Reading the interface of a two-helix minibinder

The starting design is a 71-residue minibinder, two helices joined by a loop, lying against a largely helical face of a transcriptional regulator from Brevibacterium sediminis. Every structure and every verdict on binding here comes from computation, not measurement.

Target sequence: MIHSSIRLQVRAVLVASASPVRFSKVQTALGITDSHLSKNVGVLLDAGYADQSKHSAQEGARSHSVTMLALTSEGRTAYRGHAAWLEHLTRARAQS

Starting design: MSKEDKRLAKVLKTAISEYEATIKVLEKIIKMSEESGEIDFSKREVASLKESVKEFKRYKKLAEKILKELN

Predicted structure:
Amino acid sequence: MIHSSIRLQVRAVLVASASPVRFSKVQTALGITDSHLSKNVGVLLDAGYADQSKHSAQEGARSHSVTMLALTSEGRTAYRGHAAWLEHLTRARAQS
Amino acid sequence: MSKEDKRLAKVLKTAISEYEATIKVLEKIIKMSEESGEIDFSKREVASLKESVKEFKRYKKLAEKILKELN
Repeated sequence: MIHSSIRLQVRAVLVASASPVRFSKVQTALGITDSHLSKNVGVLLDAGYADQSKHSAQEGARSHSVTMLALTSEGRTAYRGHAAWLEHLTRARAQS
Repeated sequence: MSKEDKRLAKVLKTAISEYEATIKVLEKIIKMSEESGEIDFSKREVASLKESVKEFKRYKKLAEKILKELN
């Protein structure tokens, strides 16, 4: 059941950055395979919590496609709402 | 334990596991950036990662407290 935590980890890394982050940088940071990250990013995209865009990057004379990832405003809100839910549960039980 | 409490306990155990895994990964990322330079996060980004670690540790603690109260 640990694989469900990868999406939380992706969101934590993306929240830390003020700007879009390279897919490869997220992959390196998390230490997971391309397919694992791609699958989990896909879930975030489908939910409207992340955006993906492709950009051309130059490295010397070489040109290649770079995938950039960012959280949407909805994704940032959902990430923070996770904490609020847990705190609400604590208060609700204490008041019962 | 009620049926509802059993369902909540299951959700909390999963959340605790996810928080633990996330804390470990974030701490590794911080070390990769600050100690080895394996990954290039700015000082501001590292500070944000450290705040996230603190938050996840607090969430884990809250989840554990609720789980203990269900038993």

The binder's first helix runs past target W85, H82, L8 and Q9. Its loop covers target K25 to A29, and its second helix returns from target A16 toward L86 and R93. Each round is compared with the baseline, the best design so far.

Round 1 tries K3→E in the first helix, where the lysine has no steady contact with the target. Introducing it is predicted to leave binding intact. The glutamate finds no partner either, which probably explains why reversing the charge matters so little. The swap is not kept.

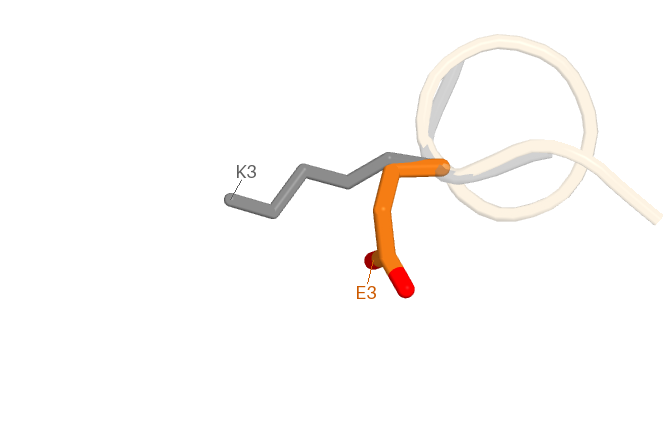
The K3→E swap, with the old side chain gray and the new one orange; target residues, blue in these close-ups, are too distant to appear here. These views use one predicted model apiece and draw its polar contacts as dashes; a bond that most other predictions lack is treated as absent in the text.

Round 2 makes V25→I, at a first-helix valine resting on target Q9 and L30. According to the structural model, binding is essentially unaffected. Isoleucine meets the same partners, so the extra carbon seems to fit without adding much. Valine stays.

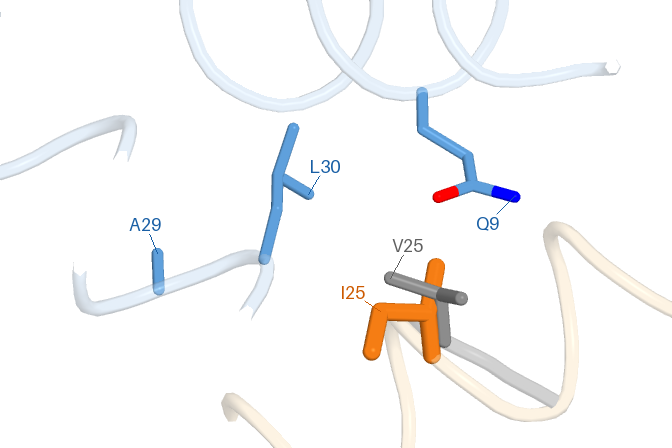
V25→I with target Q9, A29 and L30.

Round 3 tests A63→G in the second helix, where alanine leans on target L86. The variant is predicted to be a better binder than the baseline. Glycine only grazes L86, but binder L12 and A15 now reach target W85, and binder L8 meets target L89. Glycine usually costs helix stability; here, losing the methyl group may let the neighboring helix settle against the target. This becomes the baseline.

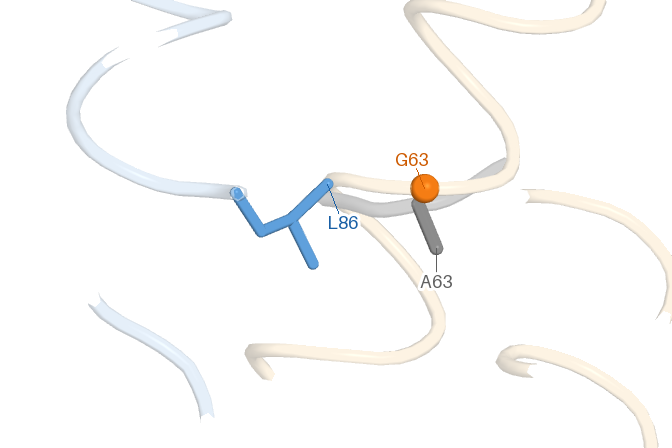
A63→G with target L86.

Round 4 brings L49→F, at a second-helix leucine touching target A16. The swap is expected to weaken binding. The ring reaches target S17 as well, but the binder shifts, and its E18 loses a hydrogen bond to target S4 while its A15 leaves target W85. The ring is probably too bulky for the original seating, and it is dropped.

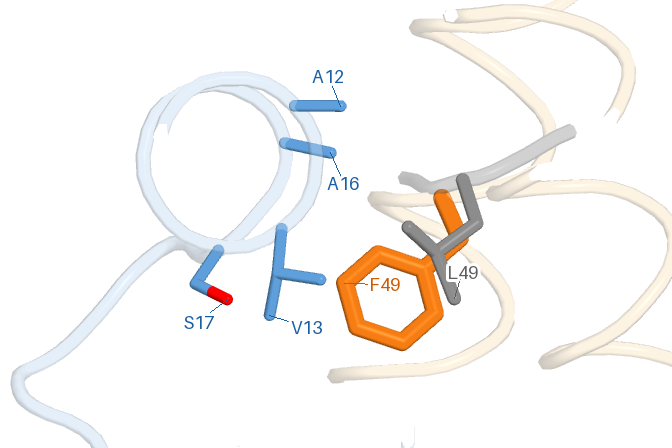
L49→F with target A12, V13, A16 and S17.

Round 5 is Y59→H, where the second-helix tyrosine lies against target H82 and A83. Carrying it, the binder is predicted to bind like the baseline. Histidine keeps A83, gives up H82 and hydrogen-bonds to target E87, apparently an even trade. Tyrosine stays.

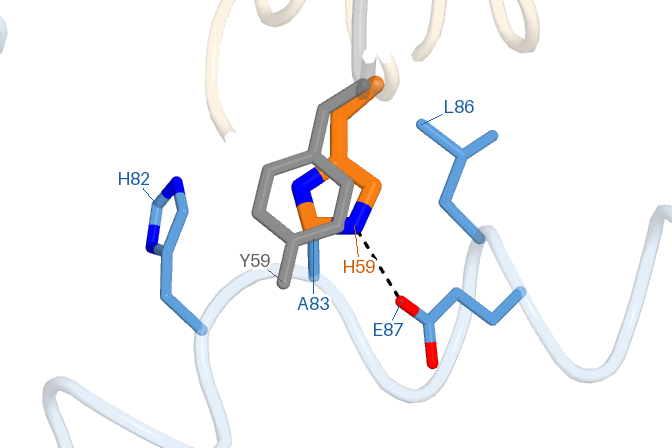
Y59→H with target H82, A83, L86 and E87.

Round 6 makes E18→A in the first helix, where glutamate hydrogen-bonds to target S4 and touches S5. With this swap, the modelled association seems to deteriorate. Alanine still touches S5 but cannot accept a hydrogen bond, the likely cost. The baseline stands.

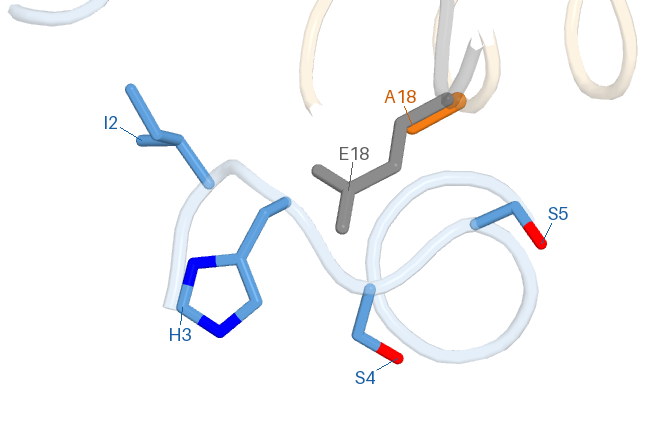
E18→A with target I2, H3, S4 and S5.

Round 7 tries E18→Y at that same partner of target S4 and S5. Introducing it is predicted to lower binding sharply. Tyrosine turns to target L8 and Y79 and hydrogen-bonds to target R11; the binder shifts, pulling its Y19 and T22 off target L8. Both replacements forfeit the S4 bond, and the ring seems to disturb the seating too. Glutamate stays.

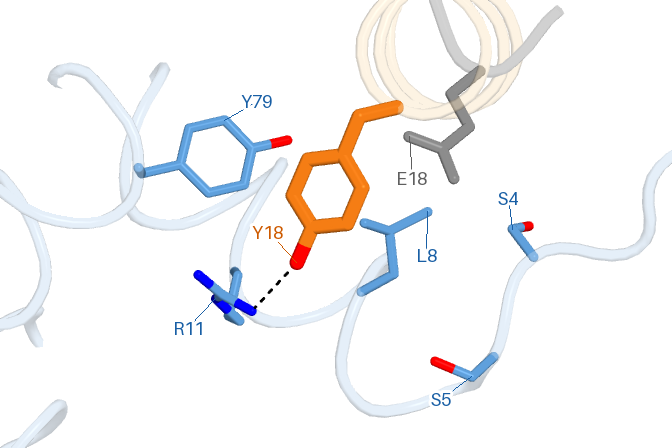
E18→Y with target S4, S5, L8, R11 and Y79.

Round 8 tests I66→Y, at a second-helix isoleucine nestled against target L89, T90 and R93. According to the structural model, this decreases binding. Tyrosine keeps T90 and finds target L86 but leaves L89 and R93, while binder L12 loses target W85. A long, flat ring probably fits this patch less well than a compact branched chain, and it is discarded.

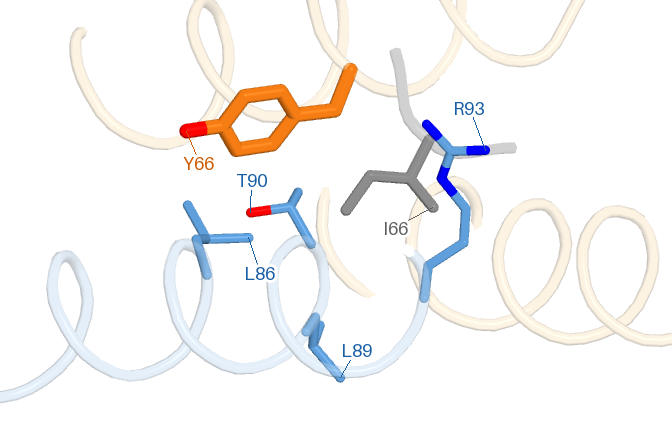
I66→Y with target L86, L89, T90 and R93.

Round 9 is Y19→F, at a first-helix tyrosine packed against target L8 and H82. The variant is predicted to be a far worse binder than the baseline. The binder shifts: the ring trades target L8 for A83 and L86, and binder E18 leaves target S4. The hydroxyl may help set the binder's position. It bonds to target H82 in the starting design, though not steadily in this baseline, so that bond is an uncertain explanation. Tyrosine is retained.

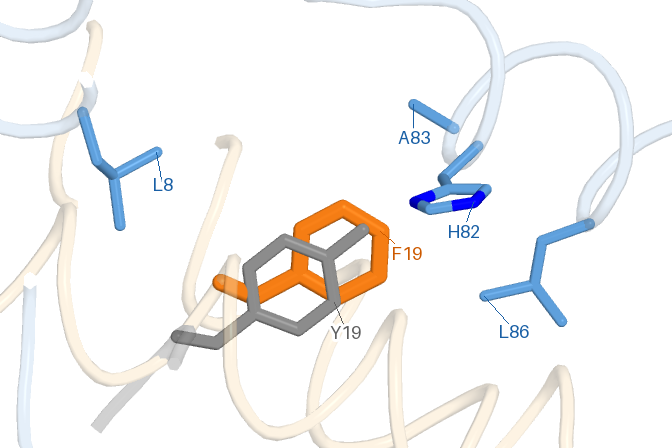
Y19→F with target L8, H82, A83 and L86.

Round 10 combines I39→L/L70→W. The loop isoleucine covers target K25, T28 and A29; the leucine, ending the second helix, just brushes target R93. The pair is expected to weaken binding. Tryptophan lies against R93, but the new leucine lets go of K25, and binder L12 slips off target W85. Either swap could be responsible, and neither is kept.

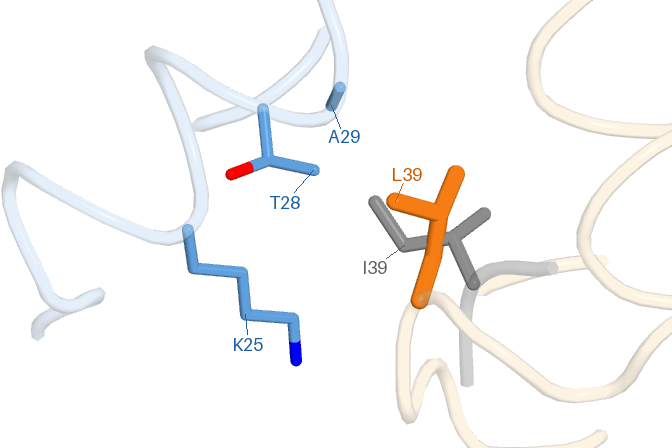
I39→L with target K25, T28 and A29.

Round 11 makes Y59→F, again at the tyrosine facing target H82 and A83. Carrying it, the binder is predicted to bind about as well as the baseline. Phenylalanine keeps both partners and also touches target E87. Together with the histidine result, this suggests that the hydroxyl is dispensable here. The baseline is unchanged.

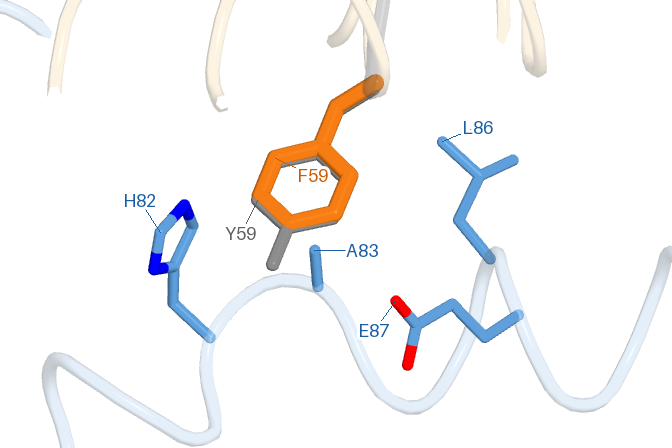
Y59→F with target H82, A83, L86 and E87.

Round 12 pairs A15→E/E45→I. The first-helix alanine touches target W85, and the second-helix glutamate hydrogen-bonds to target S17. With both swaps, the modelled association seems to deteriorate. The new glutamate still meets W85, while isoleucine touches target A16 and S17 without the hydrogen bond. That loss could be the cause, as could a charge beside the tryptophan. Both are dropped.

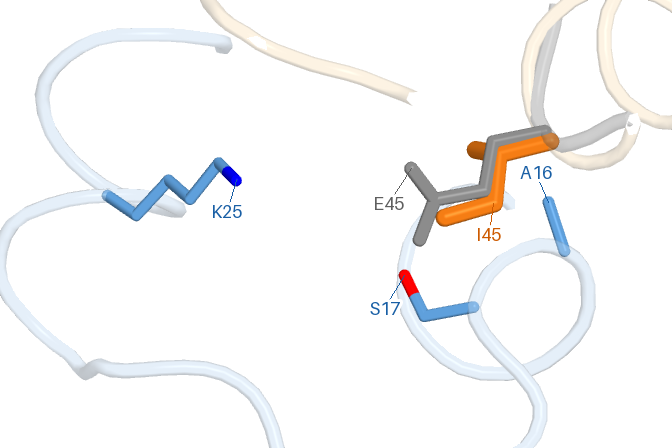
E45→I with target A16, S17 and K25.

Round 13 joins L49→F/I66→L, at the leucine on target A16 and the isoleucine on target L89, T90 and R93. Introducing them is predicted to lower binding. Phenylalanine again reaches target S17 as the binder shifts, and the new leucine holds only R93. The shift resembles round 4, so the ring may be enough to explain the result; I66→L cannot be judged separately. Neither carries forward.

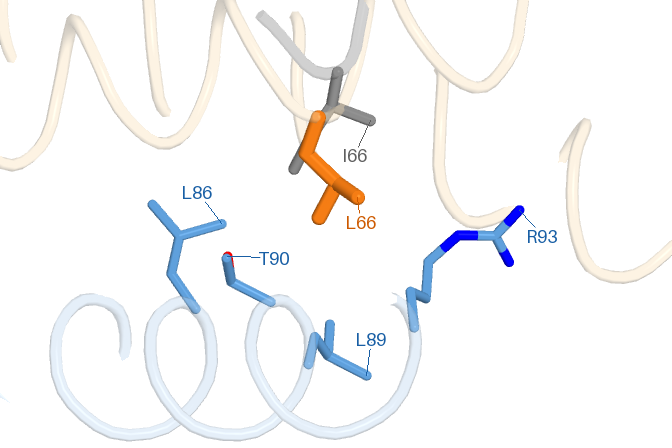
I66→L with target L86, L89, T90 and R93.

Round 14 tries I29→A, at a first-helix isoleucine touching target A29. According to the structural model, binding is about the same. The smaller side chain still meets that target alanine, and binder E45 gains a salt bridge to target K25. Bulk seems unnecessary here, but with no clear gain, isoleucine stays.

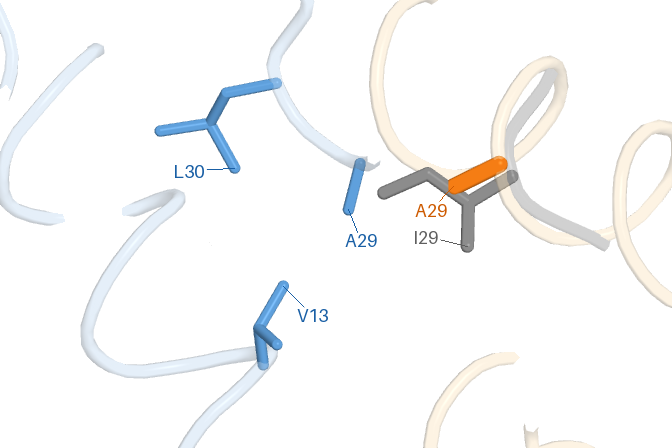
I29→A with target V13, A29 and L30.

Round 15 tests L70→N, at the leucine that skims target R93. The variant is predicted to be a worse binder than the baseline. Asparagine hydrogen-bonds to R93, yet binder L12 and A15 lose target W85, and binder I66 loses target L89. An exposed hydrogen bond competes with water and probably cannot repay that packing. The swap is discarded.

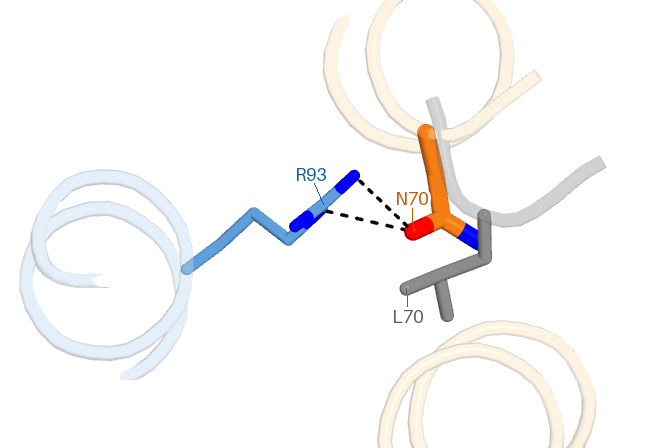
L70→N with target R93.

Round 16 makes I29→L, again opposite target A29. The swap is expected to weaken binding greatly. Leucine keeps that contact, but binder V25, I39 and L12 lose target L30, K25 and W85, respectively. Since alanine is tolerated, leucine's branch, farther from the backbone, may crowd its neighbors, although the contacts do not fully explain so large a drop. Isoleucine stays.

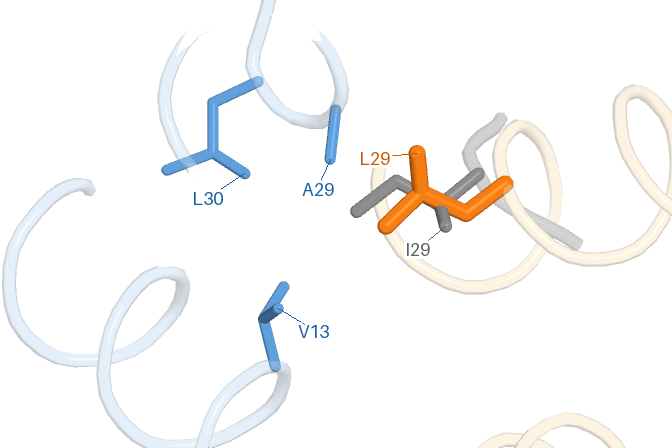
I29→L with target V13, A29 and L30.

Round 17 combines T22→S/S48→G. The first-helix threonine rests on target L8 and Q9, and the second-helix serine on target A16. Carrying both, the binder is predicted to bind better than the baseline. The new serine hydrogen-bonds to Q9, and glycine hardly meets A16. Binder Y19 regains its hydrogen bond to target H82, and binder L49 reaches target V13. Smaller side chains may allow a closer fit, but the credit cannot be divided. Both are kept.

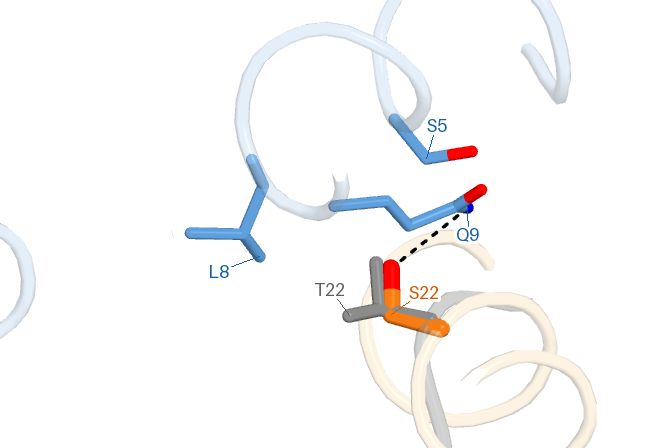
T22→S with target S5, L8 and Q9.

The best design overall carries T22→S/S48→G/A63→G. It is predicted to bind far better than the starting design, and its interface is modelled with confidence.

Final design: MSKEDKRLAKVLKTAISEYEASIKVLEKIIKMSEESGEIDFSKREVAGLKESVKEFKRYKKLGEKILKELN

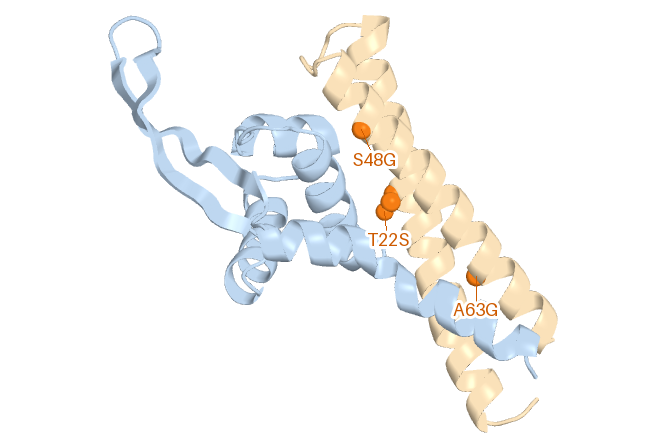
The final complex, target pale blue and binder pale orange, with side chains that differ from the start as orange spheres.

The predictions favor a binder that sits close to this target. They favor glycine at binder 63, facing target L86, and, as a pair, serine at 22 and glycine at 48. The most sensitive residues tested include binder E18, bonding to target S4, and binder Y19, whose hydroxyl bonds to target H82 in the final design.

Around these, the models favor nonpolar packing: binder L12 and A15 on target W85, a contact eroded in many weaker variants, leucine at 49 over target V13 and A16, and isoleucine at 66 against target L89 and T90. Binder I39 and F41 cover target K25 and A29, though neither is tested alone. Binder 59 accepts tyrosine, phenylalanine or histidine, 25 accepts valine or isoleucine, and 29 accepts isoleucine or alanine.

The predictions argue against the rings tried at binder 18, 49 and 66, phenylalanine at 19, leucine at 29 and asparagine at 70. A new contact at the swapped position appears to be worth little if the rest of the binder loses its seating.